The target is a DUF1830 domain-containing protein from Pleurocapsales, possibly just one domain of it.

Target sequence: MPLNEQVVIDQTVNNMLCYYVNSTSKTQLIQVTDDLKVYWKKIVFPQQRILFEAVPEFKLEIQNNQPENIRVTKTILCQKLKVN

Starting nanobody, numbered sequentially along the chain: QVQLVESGGGSVQAGGSLRLSCAASGVLGGLDAIGWFRQAPGKQREFVAAIDLDDGGTYYADSVKGRFTITRDNAKNTMYLQMDSLKPEDTAVYYCNAVDVNPEDDDYFYWGQGTQVTVSS

In silico complex, binder last:
């Protein structure tokens, strides 16, 4: 969940700080999920950097935002995005 | 429902300037981003510039950085694309775009009808 996200995660969950950068030339629709529900979504523009909180087992799903065709192109375990 | 109407396109010689406008109307609450894409003949539509409405940050395609400037007038629900130092490669139909990442009906993107920009040598 981005640090400026309005949805508050339960403080008893062991959140970690994660970092993601869209290093492509295309806009991306990203979402954080545990395969049961989507916790949040964000449009991330080329070279935009975001910081967000996530549980290590959550996944970041990335969809390249082509006007004609949106599909998941990459899934990253949030543990791999941990800052330090 | 969001309606987007572009204006300001036209023909200009290389090195010239144009300013595009996009007027937005309808249900504008909940939008996450606004911006511009363009499509040259025979090519896919490509990203040009955007404003992230959560933090107000502006973002540009590498090919237009330093030449194009996106701005917004919140009071008029209008955004602008100032295009300076235009090149023949900038010739395209330019589309205004708005994004809602949590849409009620799975319509994440709203598009205008497009405005032609033609840059001649």
């Amino acid at each position: 969940m981005p640090l400026n996200e309005q949805v508050v995660i339960d403080q008893t969950v062991n959140n970690m700080l994660c970092y993601y950068v869209n290093s492509t030339s295309k806009t991306q629709l990203i979402q954080v999920t545990d395969d049961l529900k989507v916790y949040w979504k964000k449009i991330v523009f080329p070279q935009q950097r975001i910081l967000f909180e996530a549980v290590p087992e959550f996944k970041l799903e990335i969809q390249n935002n082509q006007p004609e065709n949106i599909r998941v192109t990459k899934t990253i375990l949030c543990q791999k995005l941990k800052v330090n | 429902q969001v309606q987007l109407v572009e204006s300001g396109g036209g023909s200009v010689q290389a090195g010239g300037s144009l300013r595009l406008s996009c007027a937005a109307s309808g249900v504008l609450g909940g939008l996450d981003a606004i911006g511009w894409f363009r499509q040259a003949p025979g090519k896919q539509r490509e990203f040009v510039a955007a404003i992230d409405l959560d933090d107000g940050g502006t973002y540009y395609a590498d090919s237009v950085k330093g030449r194009f400037t996106i701005t917004r007038d919140n009071a008029k629900n209008t955004m602008y694309l100032q295009m300076d130092s235009l090149k023949p490669e900038d010739t395209a139909v330019y589309y205004c775009n708005a994004v809602d990442v949590n849409p009620e009906d799975d319509d994440y993107f709203y598009w205008g009808q497009g405005t032609q920009v033609t840059v001649s040598s």

All structures and outcomes here are computed, so every shift in binding is a prediction rather than a measurement.

What happens with A50M and Y108I, where the binder's Ala50 in CDR2 rests on target Phe45, and its Tyr108 in CDR3 lies against target Leu29 and hydrogen-bonds to Lys41? The variant comes out far behind the starting design in the prediction, with no reliable placement on the target. Methionine may crowd Phe45, and isoleucine cannot make tyrosine's hydrogen bond.

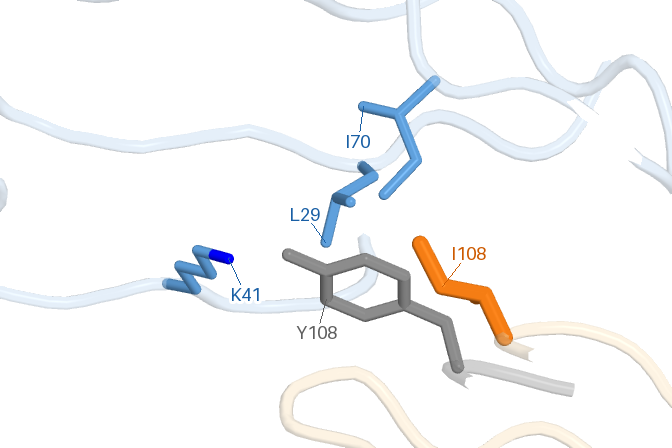
Y108I is shown near target Leu29, Lys41 and Ile70, with the old side chain gray, the new one orange and the target's residues blue. Here and below, any dashes link polar atoms that lie close in one sampled model; the text follows the consensus of the predictions, so the two can differ.

How do D52F and V101W fare, given that binder Asp52 forms a salt bridge with target Lys42 and a hydrogen bond with Gln48, while binder Val101 touches target Leu29, Lys41 and Lys42? The prediction puts them far behind, and the complex is uncertain. Phenylalanine forfeits both polar links, and tryptophan may be too bulky.

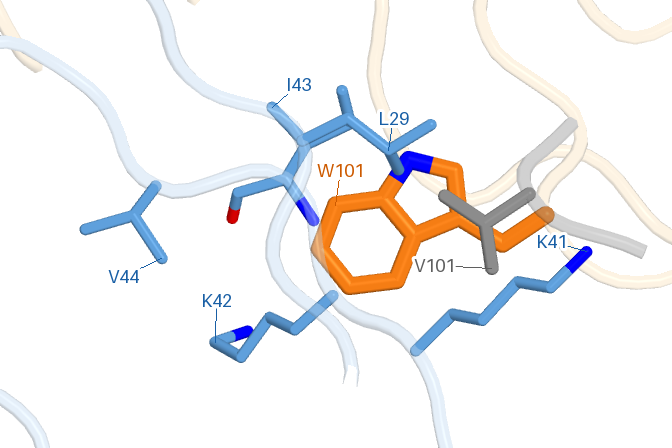
V101W is overlaid on the earlier pose beside target Leu29, Lys41, Lys42 and Ile43.

What about Y59I and F109L? Binder Tyr59 in CDR2 lies against target Phe45 and Gln48, hydrogen-bonding to the latter, and binder Phe109 in CDR3 meets target Asn65 and Ile70. This pair falls far behind in the prediction, without a trustworthy pose. Branched side chains may cover these surfaces less well than flat rings.

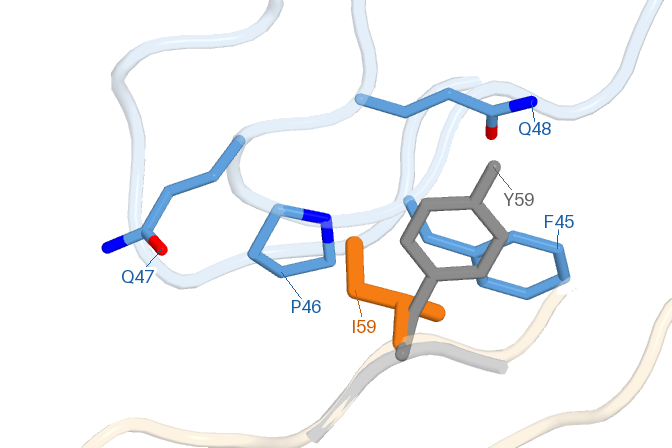
Y59I is overlaid on the earlier pose near target Phe45, Pro46 and Gln48.

What follows from V101L and P103V in CDR3, where Val101 touches target Leu29, Lys41 and Lys42, and Pro103 has no lasting contact? The design comes out ahead in the prediction and becomes the current lead, carrying both changes forward. Leu101 sits against target Lys41, Lys42 and Ile43, Val103 makes no consistent contact, and binder Phe109 leaves target Ile70. Leucine's longer reach may suit this strand, though replacing proline could also help by relaxing the loop.

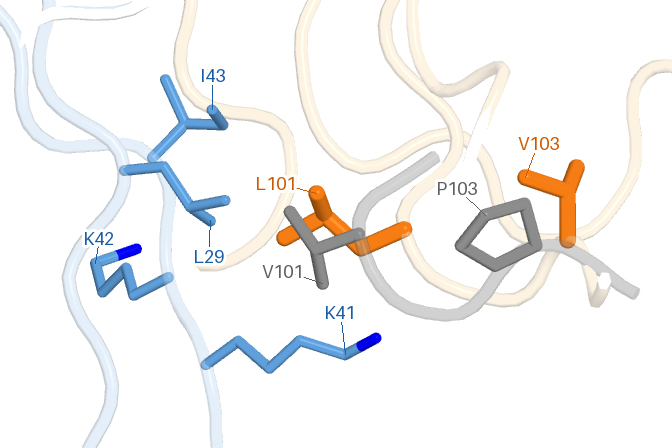
V101L and P103V appear with target Leu29, Lys41, Lys42 and Ile43.

How does the current lead take Y59F and V99P, with Tyr59 against target Phe45 and Gln48, and CDR3's Val99 against target Ile43? The variant lands far behind in the prediction, and its position on the target is unresolved. Proline may distort CDR3, or the missing hydroxyl may matter.

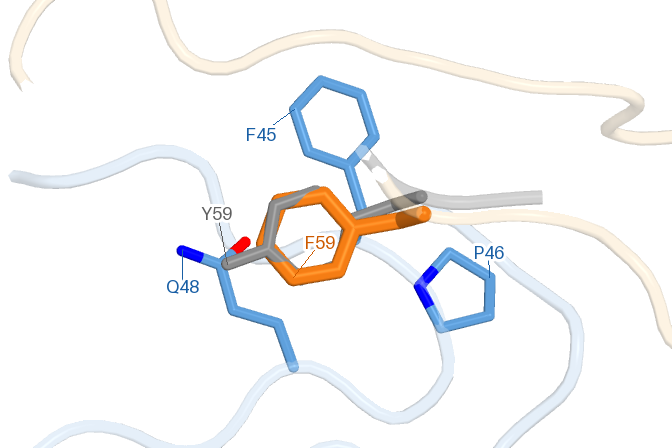
Y59F is shown with target Phe45, Pro46 and Gln48.

And Y59G with F109M, when Tyr59 covers target Phe45 and Gln48, and Phe109 now touches target Ile43? The prediction leaves this pair far behind, with no dependable complex. Glycine removes the whole side chain and methionine is more flexible than a ring, so both may weaken packing.

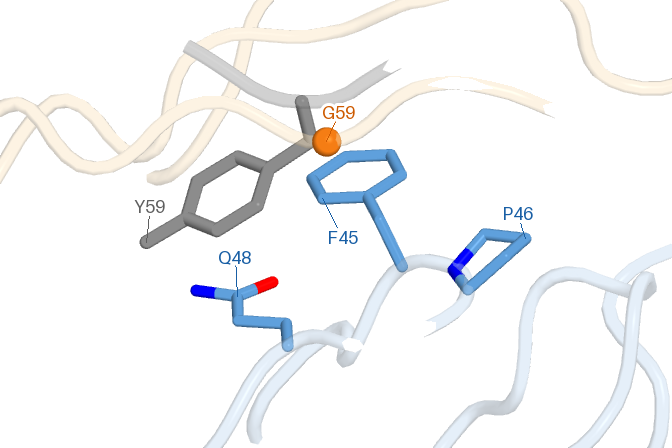
Y59G is shown with target Phe45, Pro46 and Gln48.

What do A33N and F109Y do, where Ala33 in CDR1 touches target Phe45, and Phe109 touches target Ile43? Together they come out ahead in the prediction, and both stay in the current lead. Asn33 keeps the Phe45 contact, while Tyr109 hydrogen-bonds to target Asn65 and rests on Pro67. Binder Asp32 gains a salt bridge to target Lys42 and binder Asp54 packs against that lysine, although binder Val99 leaves target Ile43. The added polar links plausibly help, but neither change is tested alone.

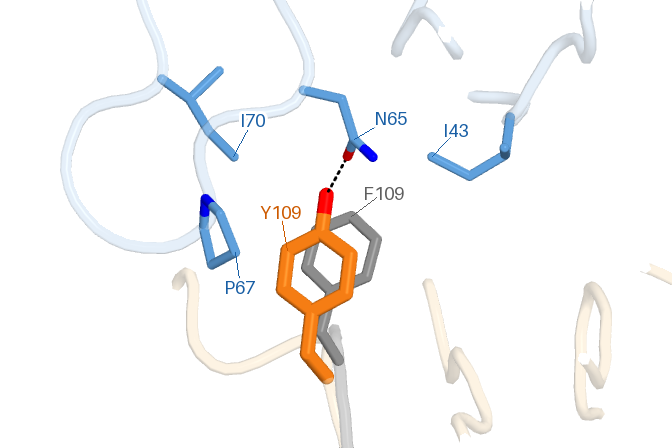
F109Y appears with target Ile43, Asn65, Pro67 and Ile70.

What comes of D52S and D106L, given that Asp52 bonds to target Lys42 and Gln48, and CDR3's Asp106 only grazes target Pro67? The result is far behind in the prediction. Ser52 just brushes target Lys42, Phe45 and Gln48, Leu106 finds no regular partner, and binder Asp55 loses its hydrogen bond to target Gln48. Serine, short and uncharged, probably cannot sustain this polar network.

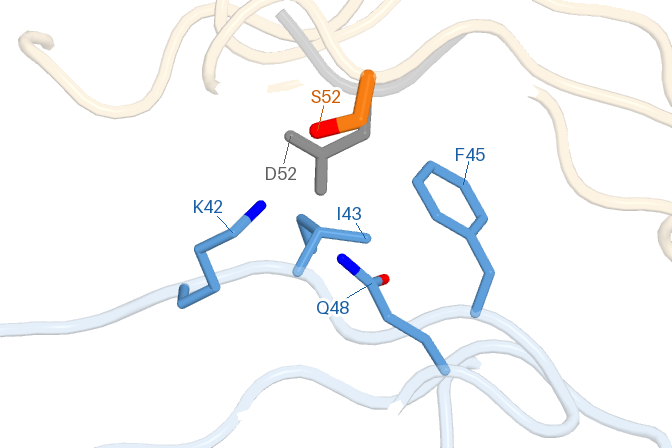
D52S is shown with target Lys42, Phe45 and Gln48.

Where do A50N and Y108E land, with Ala50 on target Phe45, and Tyr108 hydrogen-bonding to target Lys41 and touching Ile70? They come out behind in the prediction. Asn50 still meets Phe45, but Glu108 forms no stable contact, despite a charge that could suit Lys41. The binder shifts, gaining contacts with target Ile43 and Gln48 but losing Asp32's salt bridge and Asp54's packing at target Lys42, which may be the greater cost.

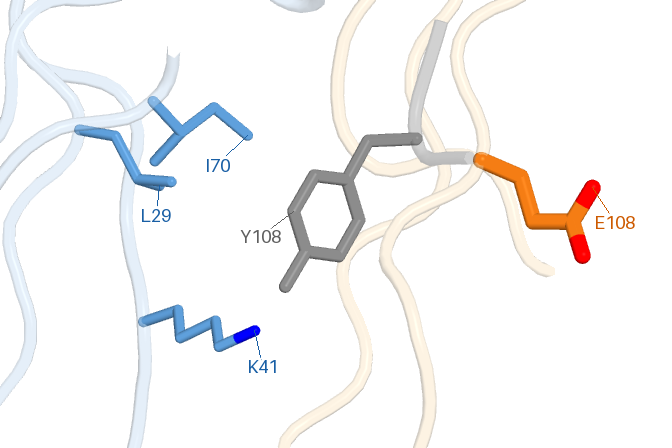
Y108E appears with target Leu29, Lys41 and Ile70.

How about D52E and Y59F, where Asp52 bonds to target Lys42 and Gln48, and Tyr59 lies on target Phe45 and Gln48? The prediction places this variant behind. Glu52 keeps both bonds and adds contact with Phe45, and Phe59 packs much as tyrosine does. However, binder Asp32 and Asp54 both lose their salt bridges to target Lys42, so the longer glutamate may disturb the acids around that lysine.

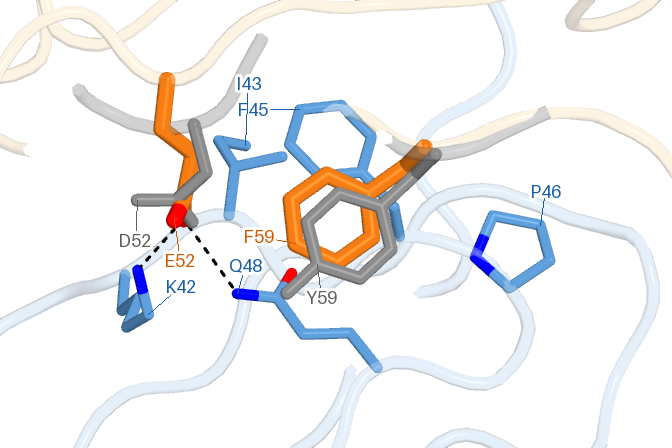
D52E and Y59F appear with target Lys42, Phe45 and Gln48.

What is the effect of Y108L and Y109M, when Tyr108 engages target Lys41 and Ile70, and Tyr109 engages target Asn65 and Pro67? The design drops far behind in the prediction. Leu108 only skims target Leu29 and Lys41, Met109 touches Asn65 without hydrogen-bonding, and binder Leu101 loses a contact with target Leu29. Giving up both rings and their hydrogen bonds likely loosens CDR3.

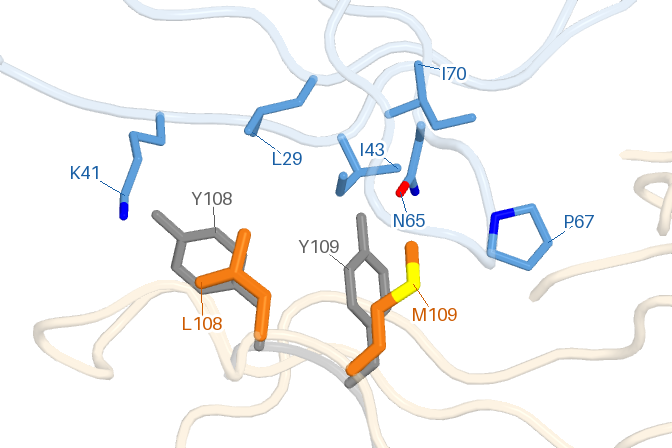
Y108L and Y109M are shown with target Leu29, Lys41, Asn65 and Pro67.

What if Y59G accompanies Y108R, replacing the tyrosine on target Phase45 and Gln48 and the one on target Lys41 and Ile70? This combination comes out far behind in the prediction, with no credible pose. Glycine may leave a gap over Phe45, and arginine brings a positive charge toward Lys41, but this round cannot separate the two.

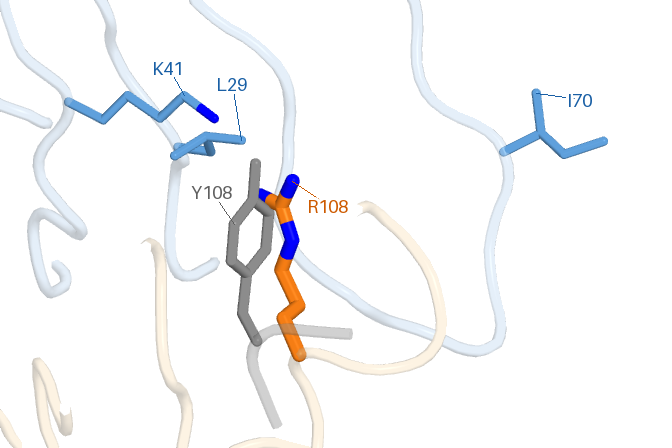
Y108R appears with target Leu29, Lys41 and Ile70.

How do Y59Q and Y108D compare, replacing the same tyrosines on target Phe45 and Gln48, and on target Lys41 and Ile70? In the prediction they trail far behind, and their docking is unsettled. Glutamine offers Phe45 no ring, and aspartate may be too short to reach Lys41.

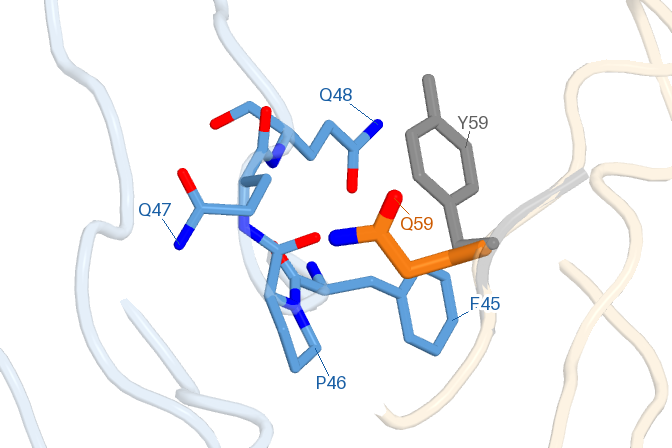
Y59Q is overlaid on the earlier pose near target Phe45, Pro46 and Gln48.

What happens under D32T and D54N? Binder Asp32 and Asp54 both form salt bridges with target Lys42; Asp32 also touches target Ile43, while Asp54 has a backbone hydrogen bond with target Asn4 and sits near the like-charged Glu5. The pair ends up far behind in the prediction, lacking a convincing complex. Losing two charges beside Lys42 probably outweighs any relief near Glu5.

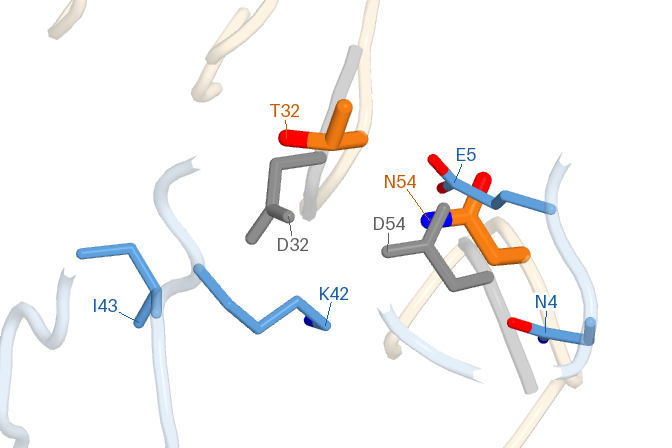
D32T and D54N are overlaid on the earlier pose with target Asn4, Glu5, Lys42 and Ile43.

What do L53F and Y108R bring, where Leu53 in CDR2 has no lasting contact, and Tyr108 hydrogen-bonds to target Lys41 and touches Ile70? This design comes out ahead in the prediction, so both changes join the current lead. Phe53 makes no consistent contact, and Arg108 sits near the like-charged Lys41. Binder Asp52 gains packing on target Phe45, while binder Leu101 loses target Leu29. These contacts do not readily explain the gain, though arginine's acceptance here suggests that Y59G was the main problem in their earlier pairing.

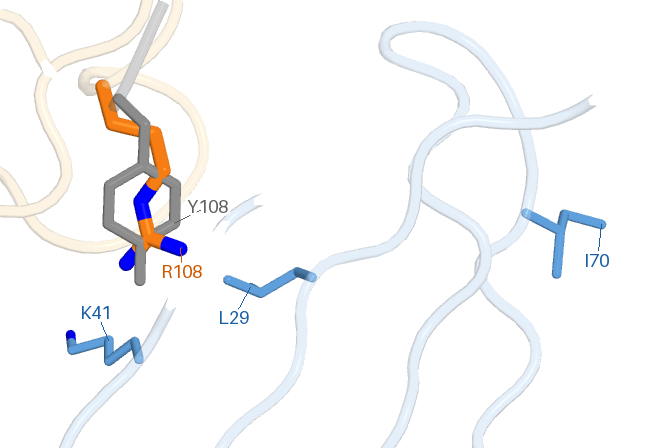
Y108R is shown with target Leu29, Lys41 and Ile70.

How do N33Q and D106E turn out, with Asn33 on target Phe45 and Asp106 making no regular contact? The prediction has them behind. Gln33 still meets Phe45, and Glu106 only grazes target Ile70. Each side chain grows by one carbon, but the contacts show no clear cause for the decline.

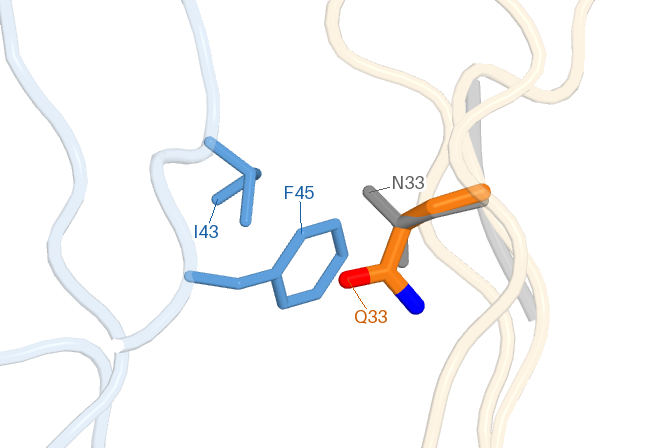
N33Q appears with target Ile43 and Phe45.

What of Y59W and E104D, where Tyr59 covers target Phe45 and hydrogen-bonds to Gln48, and CDR3's Glu104 forms a salt bridge with target Lys41? They come out far behind in the prediction. Asp104 keeps the bridge, and Trp59 spreads over target Phe45, Gln47 and Gln48, but both position 59 and binder Asp55 lose their hydrogen bonds to Gln48. The larger ring may disrupt those bonds, though the shorter acid could contribute.

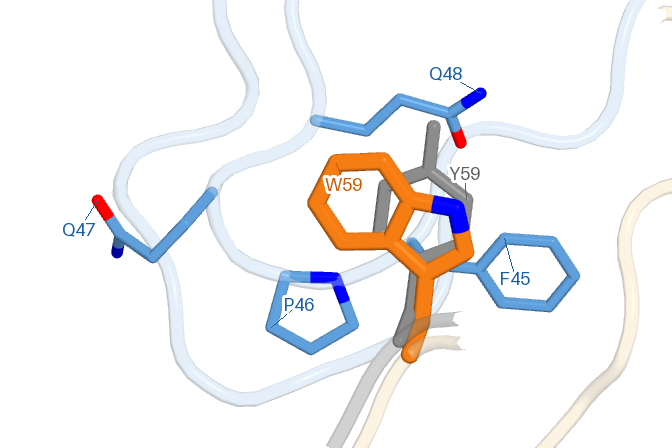
Y59W is shown with target Phe45, Gln47 and Gln48.

The best design overall carries A33N, L53F, V101L, P103V, Y108R and F109Y. It comes out far ahead of the start in the prediction, with moderate confidence in its modelled interface.

Its sequence is: QVQLVESGGGSVQAGGSLRLSCAASGVLGGLDNIGWFRQAPGKQREFVAAIDFDDGGTYYADSVKGRFTITRDNAKNTMYLQMDSLKPEDTAVYYCNAVDLNVEDDDRYYWGQGTQVTVSS

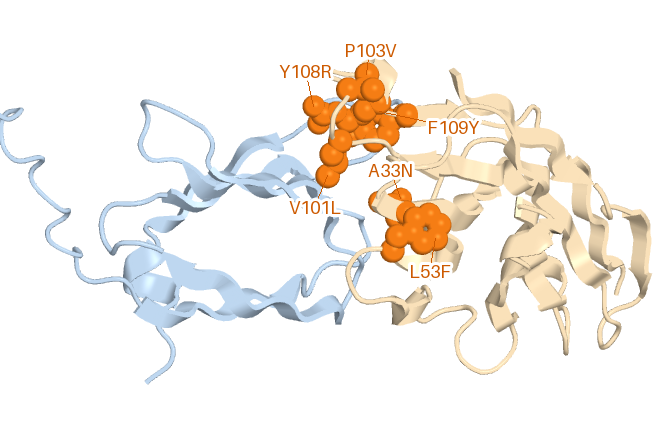
The final complex has the target in pale blue, the binder in pale orange and side chains that differ from the start as orange spheres.

What does this target want from a binder? The predictions favor enclosing target Phe45 with compact residues at binder positions 33 and 50 and the rings of Phe47 and Tyr59. They favor binder aspartates at 52 and 54 for target Lys42, with Asp52, Asp55 and Tyr59 hydrogen-bonding to target Gln48. In CDR3, they favor Leu101 along target Lys41 to Ile43, Glu104 opposite Lys41, and Tyr109 bonding to target Asn65, while position 108 accepts tyrosine or arginine. The framework's Phe37 and Trp111 add packing on target Thr27 and Pro67.

The predictions argue against replacing binder Tyr59 or Asp52, even conservatively, neutralizing the acids around target Lys42, or trading the ring at binder position 109 for leucine or methionine. Since every round pairs two changes, these preferences are inferences rather than isolated effects.